Biochemist: The target is a cyclophilin-like domain-containing protein from Bacillaceae: MQDTRIKLEFNGHTVIVKMYDHPTSRDFIERLPLSLPFKDYANNEKISVLEEPLTVKDAPAGSKPSAGDLAYFSPWGNLALFYGDYDFSPGLILLGKMEEGGEHIKNMQDETIVRLEKMN

The starting minibinder is: NKGRLVVVMVRVDGDDPDLVDLSEIDEEVNDDVREVIKEALEELLETGYASSSGRYENEEYIIEVFMRRIKGEEKADVLIKVRFKGEEDLQ

Predicted structure:
Amino acid sequence: MQDTRIKLEFNGHTVIVKMYDHPTSRDFIERLPLSLPFKDYANNEKISVLEEPLTVKDAPAGSKPSAGDLAYFSPWGNLALFYGDYDFSPGLILLGKMEEGGEHIKNMQDETIVRLEKMN
Amino acid sequence: NKGRLVVVMVRVDGDDPDLVDLSEIDEEVNDDVREVIKEALEELLETGYASSSGRYENEEYIIEVFMRRIKGEEKADVLIKVRFKGEEDLQ
Repeated sequence: MQDTRIKLEFNGHTVIVKMYDHPTSRDFIERLPLSLPFKDYANNEKISVLEEPLTVKDAPAGSKPSAGDLAYFSPWGNLALFYGDYDFSPGLILLGKMEEGGEHIKNMQDETIVRLEKMN
Repeated sequence: NKGRLVVVMVRVDGDDPDLVDLSEIDEEVNDDVREVIKEALEELLETGYASSSGRYENEEYIIEVFMRRIKGEEKADVLIKVRFKGEEDLQ
């Protein structure tokens, strides 16, 4: 399978994310393009609840997030853009890692609309 | 197999589940469900994990609780889902 990158665009910034290749990330990629509102959560991440849950087929029991991770928290059904680290989180599925522009995530204001789309 | 579904998000401030405000679902659930939710919150608050979940099922309902602790604070957010089995007769 191919290496897939997506871009996030908001407020004139672009963030490039290298996507992992597994059922959950493929499900998410198939839904793009999306425009979603994000809000801060816990001064550590920006989140947006998806209208339809992603598959959790073959997903690990949980993951330990780091700054720069794009993730999905399956119990609540939300995407998460991490700008800090946190402890191992059952139900958290890492979808990809920010390669460029991740420094712009922390200062994103609540209710900012982020456009997510495949690169190409 | 699909029954009525009630979904709510609540903030738990501190470690006392008795202080959780479940008023948003008072008209949609009975006392037994409310007690199971409180017991579930108590169990999850004791784990100390960044996130945790519980599933409680009997012949009448399925209750799922999904907790995330808020980094750096003595607070957590919990998504509560209550699915009533065989609720064709909501009278």

Structural biologist: All structures here, and all verdicts on how a change affects binding, are computed rather than measured.

Biochemist: What does S51M+F66M+R68Y do to the binder?

Structural biologist: The modelled interaction gets much weaker, with no reliable placement on the target. In the starting design, our reference, binder S51 and F66 lie against target F73 and P75, respectively. Binder R68 rests on target Y41, F73 and W76 and forms a salt bridge with E45. Tyrosine cannot supply that charge, a plausible cost, though the methionines may also contribute.

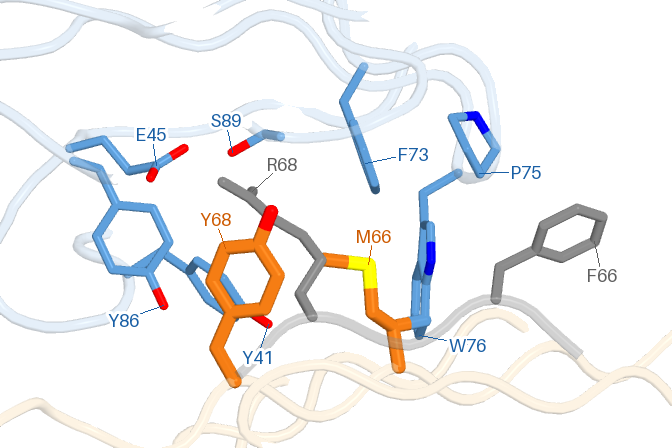
Binder R68Y and F66M near target Y41, E45, F73, P75 and W76, with old side chains gray, new ones orange and target residues blue. In every panel, a dashed line is a polar contact in that particular model; the text goes by what most predictions agree on, which may be fewer bonds.

Biochemist: How about A50L+F66L+I70H?

Structural biologist: It weakens the modelled interaction sharply and leaves the pose uncertain. In the reference, binder loop residue A50 sits against target Y86 and D87, and binder I70 against target A42. Leucine at 50 or histidine at 70 may fit poorly there, but I cannot separate them from F66L.

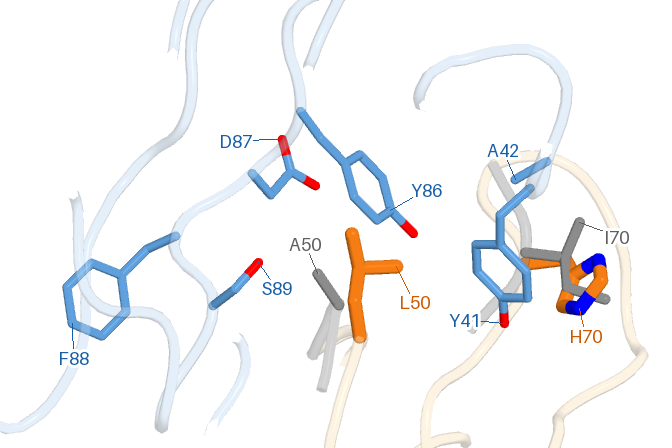
Binder A50L and I70H, overlaid on the earlier pose, near target A42, Y86 and D87.

Biochemist: And D13E+K38R+E73K?

Structural biologist: The modelled interaction gets much stronger, and this candidate becomes the reference. The changes lie in the binder's first strand, its helix and a loop, and none makes a stable target contact before or after. Reversing the charge at 73 might suit the target's acidic surface, but the contacts do not explain the gain.

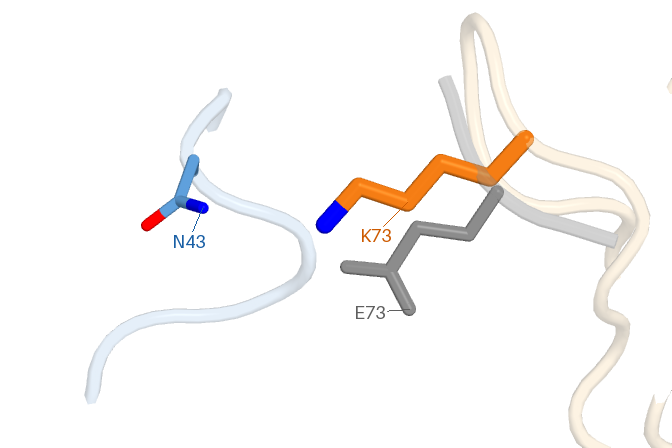
Binder E73K with target N43.

Biochemist: What happens with F66H?

Structural biologist: The modelled interaction strengthens, so the change is kept. On the binder's third strand, histidine touches target P75 and makes a backbone hydrogen bond to target W76, just as phenylalanine does. A smaller, more polar ring may suit this spot, although the unchanged contacts cannot confirm that.

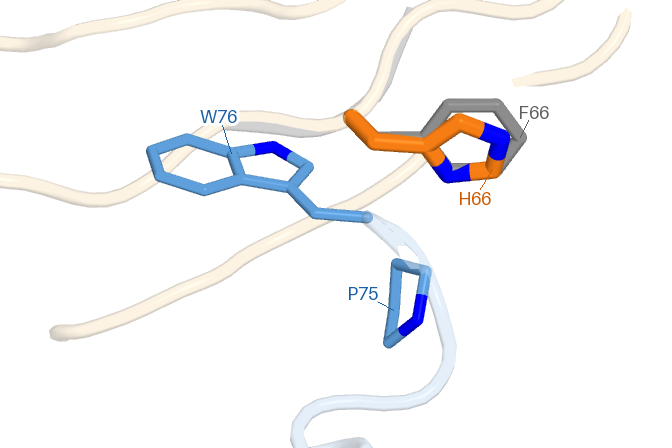
Binder F66H beside target P75 and W76.

Biochemist: How does S51Y+R68N+I70T fare?

Structural biologist: Its modelled interaction is far weaker, and no dependable pose emerges. Asparagine lacks the reach and charge that binder R68 offers target E45 and the nearby rings. Tyrosine may also crowd the second-strand site where binder S51 hydrogen-bonds to the backbone of target P90, while threonine offers target A42 less nonpolar surface.

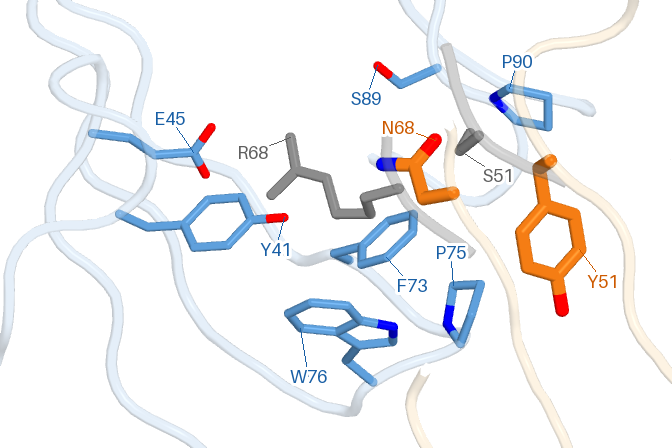
Binder R68N and S51Y near target Y41, E45, F73, W76 and P90.

Biochemist: What about S51T+M67I+L79M?

Structural biologist: The modelled interaction is essentially unchanged, so the reference stays. Binder T51 retains a hydroxyl and the contacts with target F73 and P90, adding S89. Binder M79 still meets target W76, while I67 gives up only glancing contacts. Binder Y49 and A50 also pick up contacts around target F88, without a net benefit.

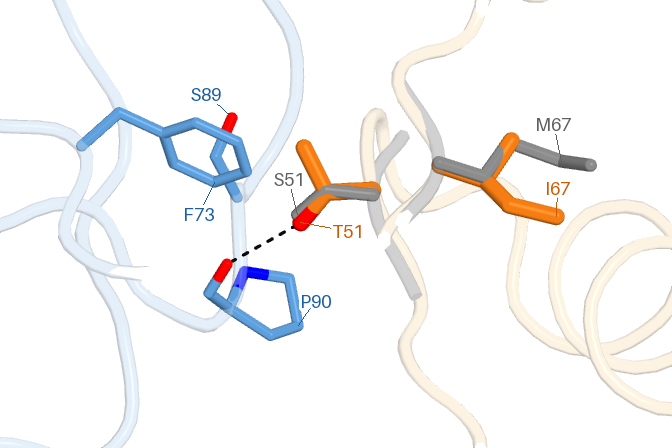
Binder S51T and M67I near target F73, S89 and P90.

Biochemist: And S51L+R68M+D77L?

Structural biologist: This makes the modelled interaction much weaker, with no trustworthy pose. In the reference, D77 on the binder's fourth strand lies against target Y41 and W76 and hydrogen-bonds to Y41. All three replacements are nonpolar, suggesting that greasy contact alone cannot replace the polar links to target P90, E45 and Y41.

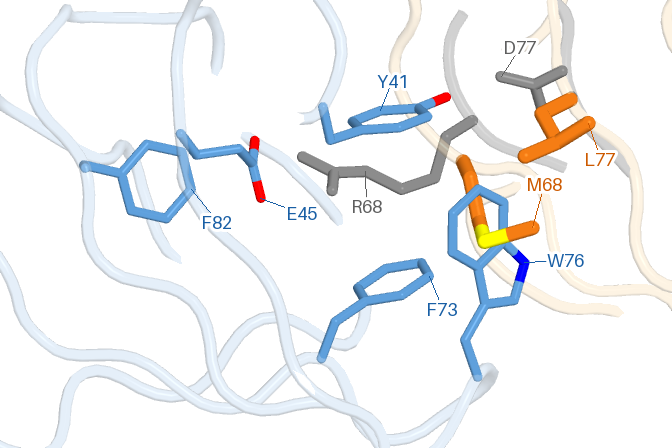
Binder R68M and D77L, overlaid on the earlier pose, near target Y41, E45, F73 and W76.

Biochemist: What does N30H+E46A+E60D give?

Structural biologist: A stronger modelled interaction, and a new reference. Binder helix positions 30 and 46 and loop position 60 have no lasting target contact in either version. Elsewhere, binder Y49 now rests on target F88 and P90, and binder A50 forms a backbone-to-backbone hydrogen bond with target F88. Those contacts also appear with S51T+M67I+L79M, so they may not explain the gain.

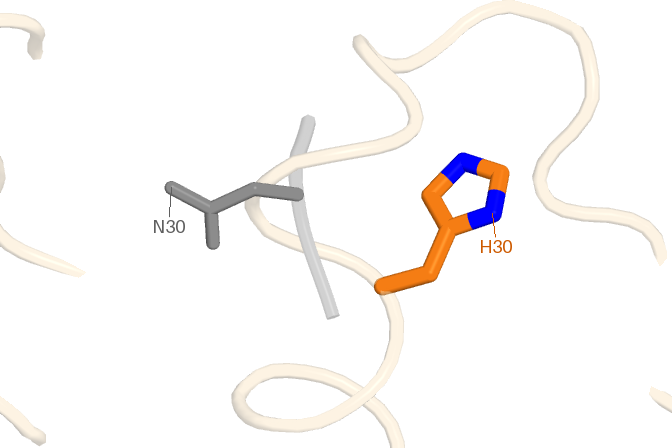
Binder N30H, with the old binder overlaid on the new pose and no target residue near enough to draw.

Biochemist: How about Y49R+A50L+L79E?

Structural biologist: The modelled interaction weakens greatly, and the binder's placement becomes unclear. The changes remove the binder ring lying on target F88 and P90, enlarge the alanine beside it, and put a charge where binder L79 meets target W76. Any of these could disrupt packing.

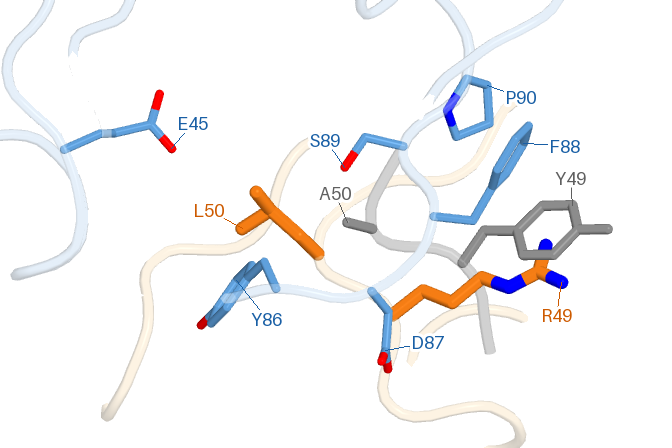
Binder A50L and Y49R near target Y86, D87, F88 and P90.

Biochemist: And M9L+R68P+I70K?

Structural biologist: Again the modelled interaction is much weaker, without a credible pose. Proline removes binder R68's charge and probably distorts its strand, since it cannot donate a backbone hydrogen bond. The accompanying changes alter binder M9, which touches target W76, and binder I70, which touches target A42, so the cause may be shared.

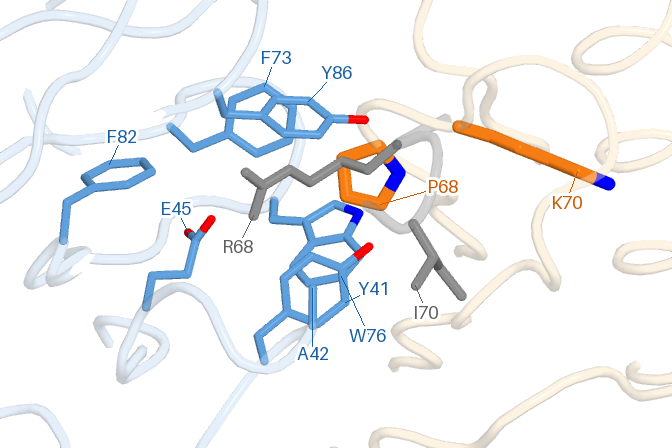
Binder R68P and I70K near target Y41, A42, E45, F73 and W76.

Biochemist: What comes of M9N+Y49W+R69L?

Structural biologist: The modelled interaction becomes far weaker. Binder W49 still covers target F88 and P90, but N9, on the binder's first strand, loses hold of target W76. Binder L69 keeps its backbone hydrogen bond to target Y86 while losing arginine's side-chain bond to Y86 and salt bridge with target D87. These losses look likelier causes than the larger ring.

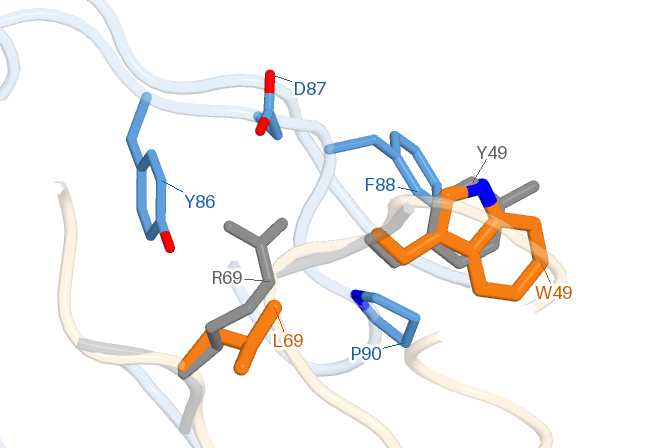
Binder Y49W and R69L near target Y86, D87, F88 and P90.

Biochemist: What about G48W+R69L+L79S?

Structural biologist: That also weakens the modelled interaction greatly. Binder loop position 48 only grazes target D87 either way, and R69L removes the same side-chain links. Binder S79 still touches target W76 and adds a hydrogen bond, but binder K71 loses contact with target N44. R69L is a recurring suspect, though not isolated here.

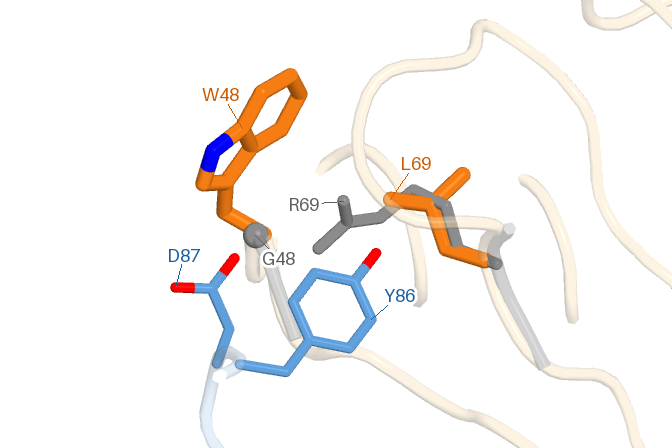
Binder R69L and G48W beside target Y86 and D87.

Biochemist: How does Y49I+S53W+K71N compare?

Structural biologist: Its modelled interaction is much weaker. Binder I49 reaches target P90 but no longer F88, and binder W53 loses serine's faint contact with target P75. Binder K71 packs against target N44 and Y86 and hydrogen-bonds to both and to D85's backbone, whereas asparagine merely brushes Y86. Reduced contact from both binder loops may account for the drop.

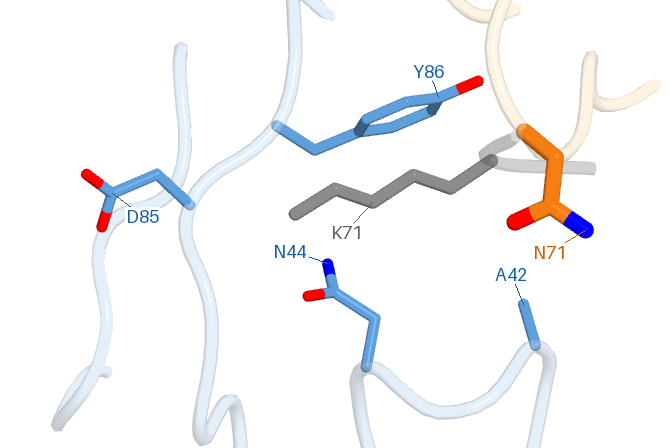
Binder K71N near target A42, N44, D85 and Y86.

Biochemist: And A50R+H66W+M67V?

Structural biologist: The modelled interaction gets far weaker. Binder R50 forms a salt bridge with target E45 while binder R68 loses its own, suggesting competition. Binder W66 lacks the backbone bond to target W76, binder V67 loses a marginal contact, and binder R69 drops its side-chain bond to target Y86. New hydrogen bonds to target S89 and Y41 apparently do not compensate.

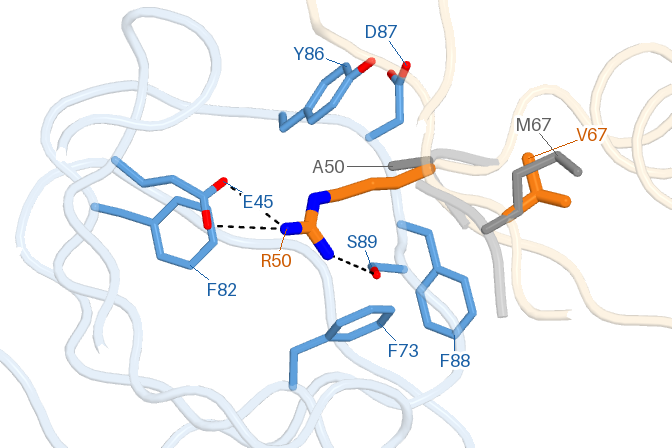
Binder A50R and M67V near target E45, F73, Y86, F88 and S89.

Biochemist: What does Y49R+A50H+S51N do?

Structural biologist: It leaves the modelled interaction much weaker and the pose unresolved. In the reference, this binder stretch fits a ring and two small side chains against target F73 and the loop from Y86 to P90. Losing the ring while enlarging its neighbours probably spoils that fit.

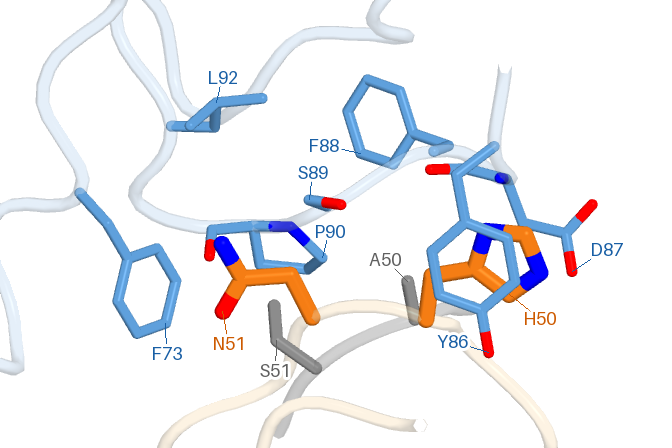
Binder A50H and S51N, overlaid on the earlier pose, near target F73, Y86, F88 and P90.

Biochemist: What about K71I?

Structural biologist: The modelled interaction holds about level, and the reference keeps lysine. Binder I71 loses the side-chain hydrogen bonds to target N44 and D85. It retains packing against target N44 and Y86 and the backbone bond to Y86, and adds target A42. Lysine's charged tip therefore seems replaceable when packing survives.

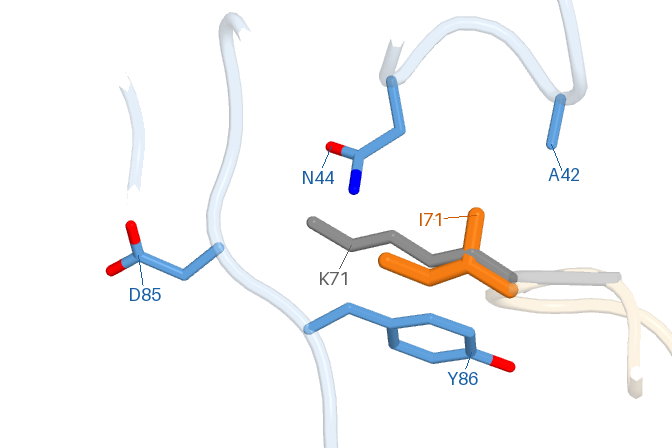
Binder K71I near target A42, N44, D85 and Y86.

Biochemist: Which design comes out best overall?

Structural biologist: The one carrying D13E+N30H+K38R+E46A+E60D+F66H+E73K. Its modelled interaction is much stronger than the starting design's, and its interface is confidently predicted: NKGRLVVVMVRVEGDDPDLVDLSEIDEEVHDDVREVIREALEELLATGYASSSGRYENEDYIIEVHMRRIKGKEKADVLIKVRFKGEEDLQ

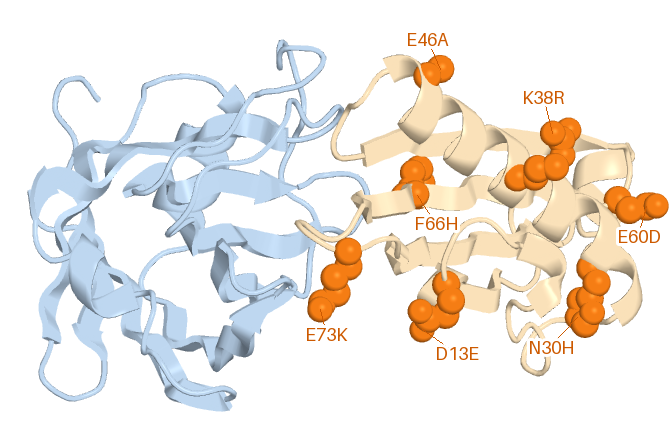
The final complex, with the target pale blue, the binder pale orange and side chains that differ from the start as orange spheres.

Biochemist: So what does this target want from a binder?

Structural biologist: The predictions favor a sheet that combines packing with specific polar links. Binder R68 spans target Y41, F73 and W76 and pairs with E45, binder R69 pairs with target D87, and binder D77 hydrogen-bonds to target Y41. Nonpolar binder M9 and L79 cover target W76, and binder I70 meets target A42.

Along the target's Y86 to P90 loop, they favor a ring at binder 49, alanine at 50 and a small hydroxyl side chain at 51. Histidine is preferred over phenylalanine at binder 66, the only gain traced to a single change, while 71 accepts lysine or isoleucine. Positions outside the interface are worth varying too.

The predictions argue against bulk at binder 50 or 51, removing either interface arginine, or adding a rival for target E45, though each of those warnings rests on changes made in combination.